Design review of an antibody Fv against an immunity protein 45 domain-containing protein

The target was an immunity protein 45 domain-containing protein from Pseudomonadota, or possibly one domain of it: MFEKVKLVDSRDACIWHGNILRARGKYPYEEFVDFMVFETLSEDRPHGLIVTSGYKAGLILVYLPKESSSLDGGVDREWVVSNWDKWIYPDCNVSDVYLIDKYEATPII

The starting design was an antibody Fv: VH: QVQLVQSGAEVKKPGSSVKVSCKASGGSVSKRGVHWVRQAPGQGLEWMGIILPIADRTYYNQRFKGRVTITADESTSTAYMELSSLRSEDTAVYYCARRPDYYSRSGELAVWGQGTLVTVSS VL: DIVMTQTPLSLSVTPGQPASISCRSSQSLLSANKKNKLHWYLQKPGQSPQLLIYEASKRASGVPDRFSGSGSGTDFTLKISRVEAEDVGVYYCMQSLQYPTTFGQGTKLEIK

The two are predicted to dock like this:
């Protein structure tokens, strides 16, 4: 229910594709909004954030510049923290953002 | 399936430099960091540094920062490690390595080059 | 820098018997996403290192199930339930939480 791990408190060098950034949402989002990190086909914009929660799920929030890349090929956590307001979602303070590993698989079909 | 193929063994004199190449094939090479790791005879593994070719970003182990230069040529999918001011203690096998493209994104080094022996002797 | 300490540094095992190798880190390797950024490698004589276990407990592709990893935070263990002749080599733990990436000193496994 409550996320105990904040992005700013992480010592991880990287945020990987498939990781989720959970923020407090403002209208038109719900109380929380999830942005999942994904890999693009672009070298100029190699990463993106897509909304994965609520009625706005499926909307691409942003394509990130190559400077956002971590050395190992994911997304640089320090870049995200430093550039949160300019690039990502200034309606939520980055100090209130949670880092989530993944969604679990859907129930067996 | 990414493969890493390194240049051949070299014999060098103290004070000179060596440049080892690491060619990647069979994957997305420009978006993944290429690590360099060395191993002196009978010793453990020592991480030297990393380059992310797409962003031309590097990070060096402090122990090597003044003597190591890591570069990449995206057009040939090749990374290079150059070690200058060679000493006999630099005699080692030098490896390139990287994470898998689609595996767990935890930074494990699943793909390794075959290694390049560099011998530094008078 | 995160210091990785392996024990023992050398291990001599009768074929068919179990083996256990410890790795301790100077700070927690548990990421914000609750993943242990700790990996195990085997370097067989004359070969490059090969990945055995990633994220403390997950076996890499093609690795026999007699290899298992456990632990969290700062204390990690690699176990081999029944040592075989092909398991000879040097075992390394590695952390990928922070740069510089660091390895343990290695544990040499021999058959007696």
């Amino acid at each position: 229910m409550f996320e105990k791990v904040k992005l700013v408190d992480s010592r991880d060098a990287c945020i990987w594709h498939g990781n989720i950034l959970r923020a407090r949402g403002k209208y038109p989002y719900e109380e929380f909004v999830d942005f999942m990190v994904f890999e693009t086909l672009s070298e100029d914009r190699p990463h993106g954030l897509i909304v994965t929660s609520g009625y706005k799920a499926g909307l691409i929030l942003v394509y990130l510049p190559k400077e956002s890349s971590s050395l190992d090929g994911g997304v640089d956590r320090e870049w995200v923290v430093s550039n949160w307001d300019k690039w990502i979602y200034p309606d939520c303070n980055v100090s209130d953002v949670y880092l989530i590993d993944k969604y679990e698989a859907t129930p067996i079909i | 399936q990414v493969q890493l193929v390194q240049s051949g063994a070299e014999v060098k004199k103290p004070g000179s430099s060596v440049k080892v190449s690491c060619k990647a094939s069979g994957g997305s090479v420009s978006k993944r960091g290429v690590h360099w790791v060395r191993q002196a005879p009978g010793q453990g593994l020592e991480w030297m540094g990393i380059i992310l070719p797409i962003a031309d970003r590097t990070y060096y182990n402090q122990r090597f920062k003044g003597r190591v230069t890591i570069t990449a040529d995206e057009s040939t999918s090749t990374a290079y490690m150059e070690l200058s001011s060679l000493r006999s203690e630099d005699t080692a096998v030098y490896y390139c390595a990287r994470r898998p493209d689609y595996y767990s994104r935890s930074g494990e080094l699943a793909v390794w080059g075959q290694g390049t022996l560099v011998t530094v002797s008078s | 820098d995160i210091v990785m300490t392996q024990t023992p540094l050398s291990l001599s095992v009768t074929p068919g018997q179990p083996a256990s190798i410890s790795c301790r880190s100077s700070q927690s390797l548990l990421s914000a996403n609750k993943k242990n950024k700790l990996h195990w490698y085997l370097q067989k004589p004359g070969q490059s290192p090969q990945l055995l276990i990633y994220e403390a407990s997950k076996r890499a592709s093609g690795v026999p199930d007699r290899f298992s990893g456990s632990g969290s935070g700062t204390d990690f263990t690699l176990k081999i339930s029944r040592v075989e002749a092909e398991d000879v080599g040097v075992y390394y733990c590695m952390q990928s939480l922070q740069y510089p990436t660091t390895f343990g000193q290695g544990t040499k496994l021999e058959i007696k």

The modelled site took in target strand residues such as K4, V5, G18, E39 and L99, the loop stretches S10 to D12, T40 to E43 and S69 to G74, and other loop residues including W16, H17, D76 and D101. It mixed many acidic side chains with several nonpolar ones.

All structures and changes in binding described here came from computation, and none was measured. Binder residues are labelled heavy or light and numbered sequentially along each chain. Each candidate carried one replacement and was compared with the baseline, the best design up to that point.

Heavy G33H, in CDR-H1, ranked worse than the starting design. Histidine added a ring where there had been no side chain and restricted the backbone. Neither design could be placed reliably on the target, however, so no contact could account for the result.

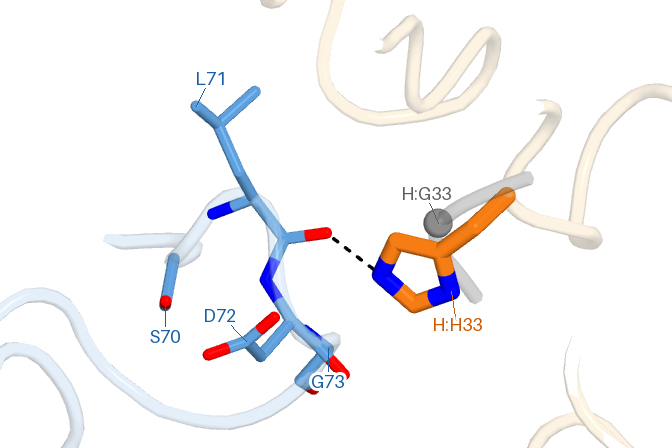
Heavy G33H is shown with target S70, L71, D72 and G73, with the old residue in gray, the new one in orange and the target's residues in blue. Only one of the repeated predictions is pictured each time, with dashes for its possible hydrogen bonds; the text follows the consensus of the predictions, so the two can differ.

With heavy R105S, in CDR-H3, predicted binding was essentially unchanged, and the baseline kept its arginine. A long, positive side chain gave way to a short hydroxyl group. The complex was uncertain both before and after, so the tie said little about what this position could do in a settled interface.

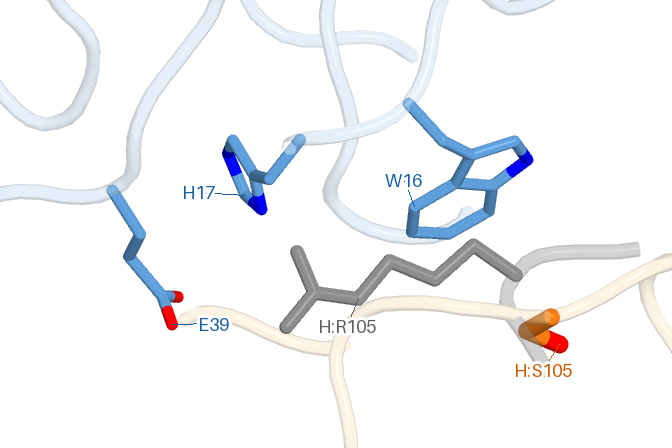
Heavy R105S is shown with target W16, H17 and E39.

Predicted affinity fell with heavy G33R. A positive charge might have suited an acidic surface, but the Fv still had no dependable placement. Since histidine had also ranked below glycine, the position may have needed a small or flexible residue.

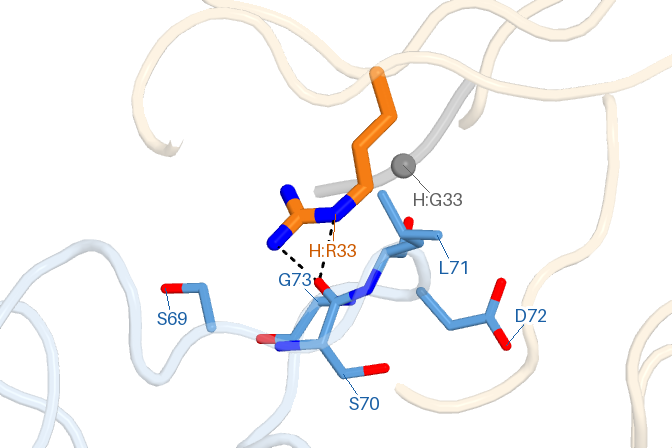
Heavy G33R appears with the target loop from S69 to G73.

Heavy R32W, one position earlier in CDR-H1, was inferior by the score. It exchanged a flexible, charged side chain for a broad aromatic one. The Fv's orientation remained unresolved, leaving no contacts to explain the decline.

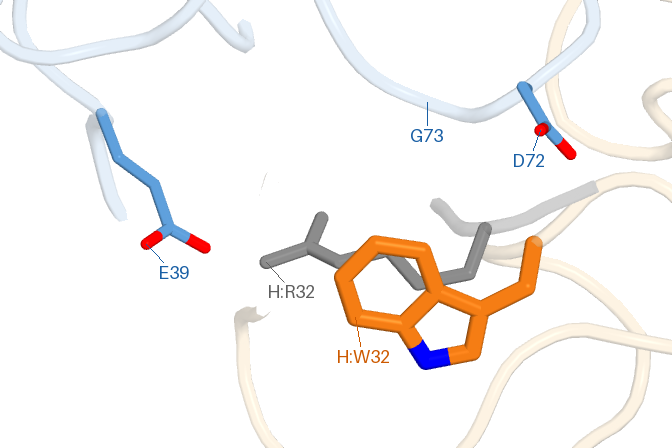
Heavy R32W is drawn with target E39, D72 and G73.

Heavy L52V, in CDR-H2, ranked worse. Valine kept the nonpolar character but was shorter and branched closer to the backbone. The lost reach may have mattered, though with the complex still uncertain no contact could confirm it.

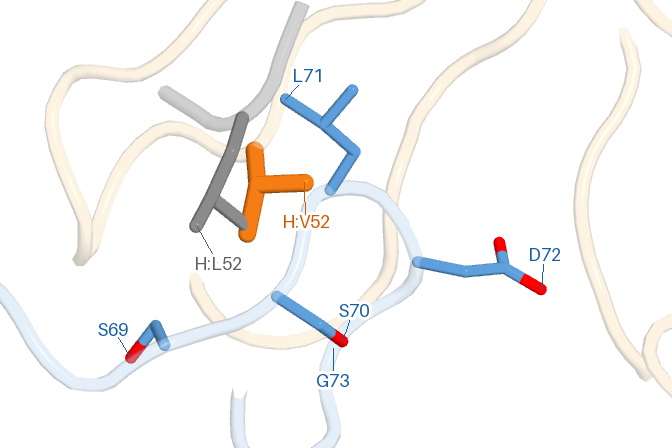
Heavy L52V is shown with the target loop from S69 to G73.

The candidate carrying heavy R32D was predicted to bind worse, and the starting design remained the baseline. Again there was no trustworthy model of the complex. Both tryptophan and aspartate removed the positive charge at this CDR-H1 position, which suggested, without establishing it, that the acidic site favored arginine.

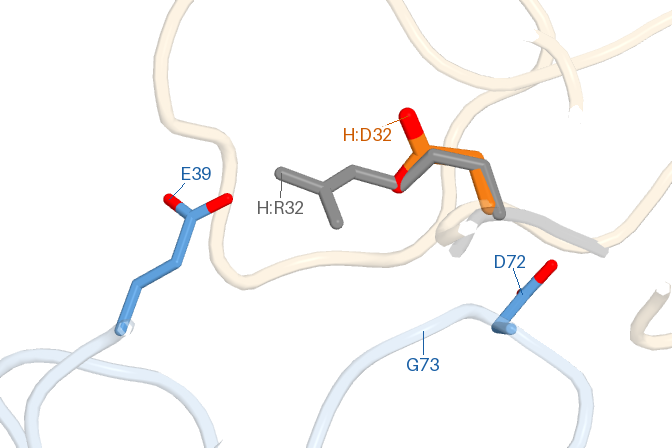
Heavy R32D is drawn with target E39, D72 and G73.

Light N33L, in CDR-L1, ranked far better and became the baseline. With asparagine the Fv had lacked a reliable orientation, whereas with leucine it had a defined one, in which the new side chain lay against target L99 and D101. Leucine is close to asparagine in size but has no amide to strip of water on burial. A nonpolar contact with target L99 therefore plausibly helped anchor the loop.

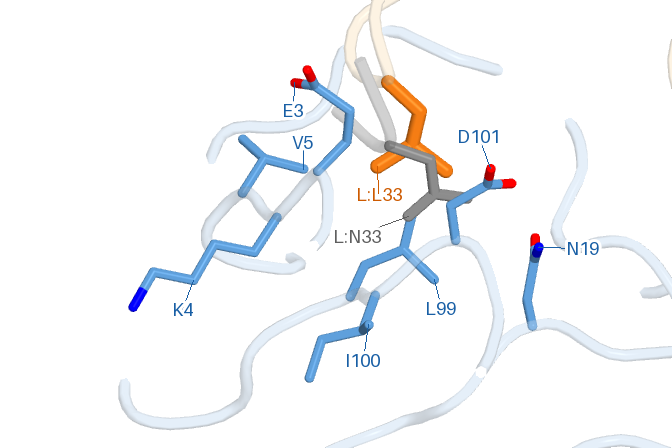
Light N33L is shown among target E3, K4, V5, N19, L99, I100 and D101.

Heavy Y103F, in CDR-H3, ranked about level with the new baseline and was not kept. The tyrosine had made no consistent contact with the target. Phenylalanine, which lacks its hydroxyl, rested against target H17, while heavy R105 lost its contact with target G18. The gain and the loss may have cancelled, or both may have mattered little.

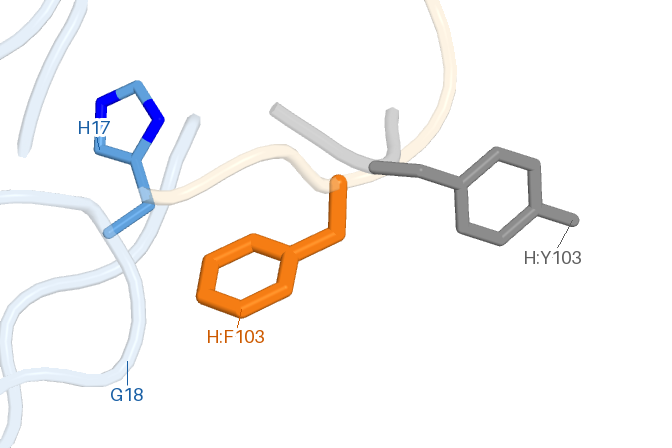
Heavy Y103F appears with target H17 and G18.

With light A32Y, in CDR-L1, predicted binding was reduced. Alanine had touched target S10 and formed a hydrogen bond from its backbone to target D12. Tyrosine kept both interactions and also reached target V5 and R11. Elsewhere, heavy Y59 met target L71 and heavy Y103 met target H17. These added contacts did not explain the decline, though fitting a large ring beside the target loop may have carried a cost.

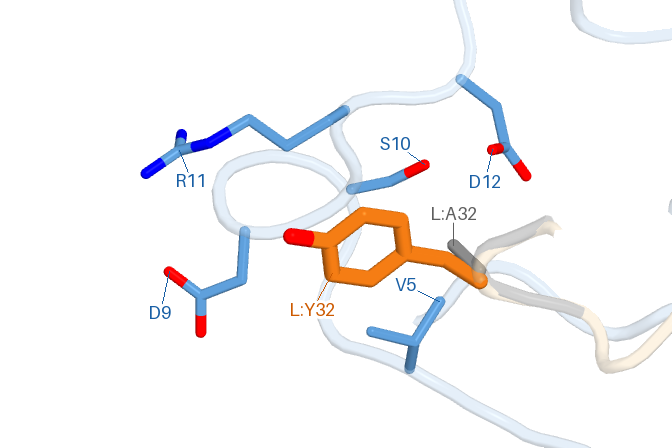
Light A32Y is shown with target V5 and D9 to D12.

Light A32S raised predicted affinity and joined light N33L in the baseline. Serine preserved alanine's contact with target S10 and its backbone hydrogen bond to target D12, and added a hydrogen bond to the backbone of target R11. Heavy R105 lost its contact with target G18. Taken with the tyrosine result, this suggested that the position suited a small side chain able to pair with the target's main chain at short range.

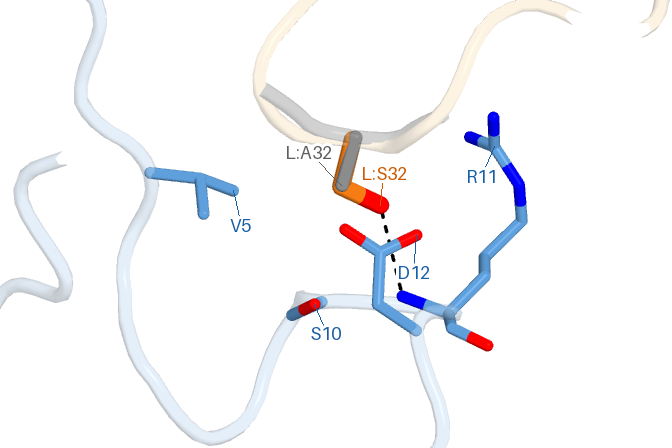
Light A32S is shown with target V5, S10, R11 and D12.

Heavy H35Y, in CDR-H1, ranked worse and was dropped. Histidine had no stable partner on the target, whereas tyrosine hydrogen bonded to target D72, and the backbones of heavy G33 and target D72 also paired. The new bonds left the outcome unexplained. This position usually lies near the junction of the heavy and light domains, where a larger ring could have disturbed the Fv's own packing.

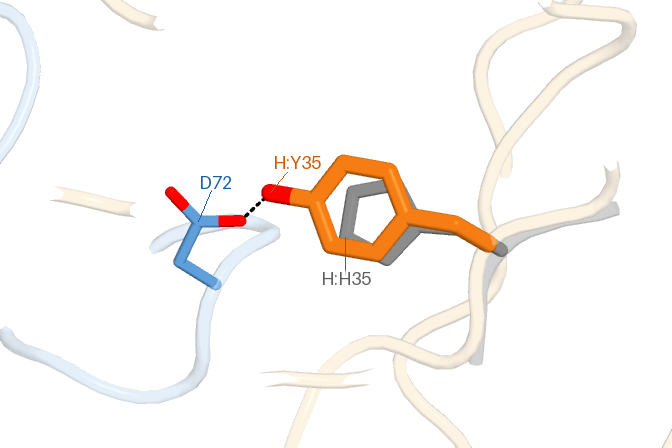
Heavy H35Y is drawn with target D72.

Light L33Q was predicted to bind far worse, so leucine stayed. In the baseline, leucine lay against target E3, K4, L99 and D101. Glutamine kept only the contacts with target L99 and D101, and hydrogen bonded to their backbones. Heavy R57 gained a salt bridge with target D76, while heavy R99 lost its hydrogen bond to the backbone of target D72. Both asparagine and glutamine had now ranked far below leucine, implying that hydrogen bonds were a poor substitute for nonpolar packing at this spot.

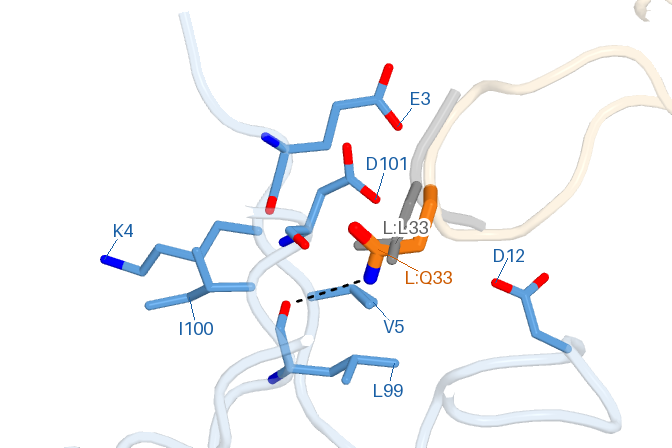
Light L33Q appears among target E3, K4, V5, D12, L99, I100 and D101.

Heavy R99G, in CDR-H3, left predicted binding about the same and was not carried forward. Arginine had leaned on target W16 and hydrogen bonded to the backbone of target D72, whereas glycine made no lasting contact. Heavy R105 also came away from target W16, but heavy S104 moved against it. The loop may have compensated by rearranging, or the arginine's contacts may have been worth little.

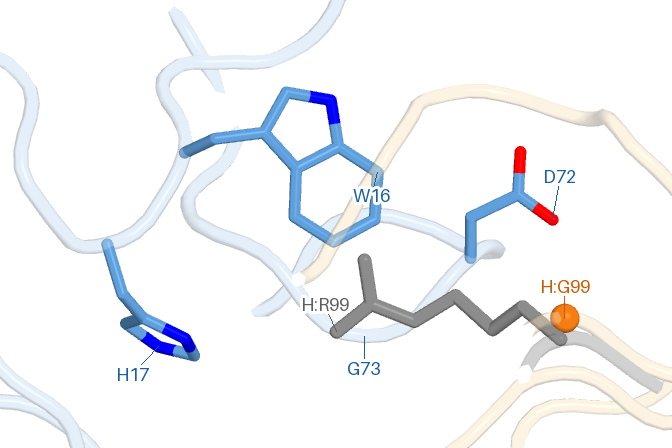
Heavy R99G is shown with target W16, H17, D72 and G73.

Light T101R, in CDR-L3, was superior by the score and entered the baseline. Threonine had not engaged the target consistently, but arginine formed a salt bridge with target D72. Light Y99 also settled against that aspartate, and heavy R105 regained its contact with target G18. Arginine's length and positive charge probably let it pair with an acidic group beyond threonine's reach.

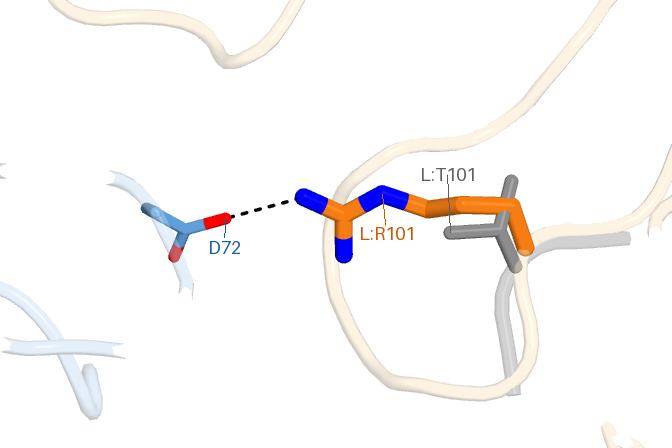
Light T101R is drawn with target D72.

The best design combined light A32S, N33L and T101R, ranked far better than the start and had a confidently modelled interface: VH: QVQLVQSGAEVKKPGSSVKVSCKASGGSVSKRGVHWVRQAPGQGLEWMGIILPIADRTYYNQRFKGRVTITADESTSTAYMELSSLRSEDTAVYYCARRPDYYSRSGELAVWGQGTLVTVSS VL: DIVMTQTPLSLSVTPGQPASISCRSSQSLLSSLKKNKLHWYLQKPGQSPQLLIYEASKRASGVPDRFSGSGSGTDFTLKISRVEAEDVGVYYCMQSLQYPRTFGQGTKLEIK

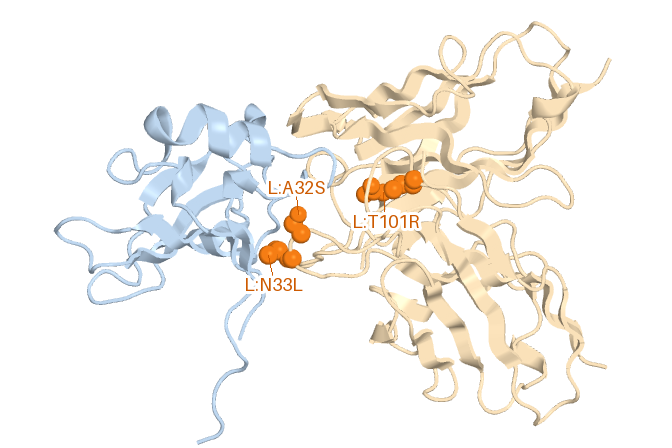
The whole final complex is shown with the target in pale blue, the binder in pale orange and the side chains that differ from the start as orange spheres.

Above all, the predictions favored a nonpolar side chain at light 33, where leucine lay against target E3, K4, L99 and D101. They also favored a small hydrogen-bonding residue at light 32, facing the target backbone at R11 and D12, and a long, positive one at light 101 to pair with target D72.

In the final model, heavy R32, R57 and R105 formed salt bridges with target E39, D76 and D101, respectively, while heavy I50, L52 and Y59 and light Y99 gathered around target L71. These contacts suggested keeping positive charges opposite the acidic residues and nonpolar surface around that leucine, although none of these positions was varied once the complex was well defined.

The predictions argued against polar amides at light 33, tyrosine at light 32 or heavy 35 and, on weaker structural evidence, enlarging heavy G33, shortening heavy L52 or removing the positive charge of heavy R32. Added contacts alone were no guarantee of better predicted binding.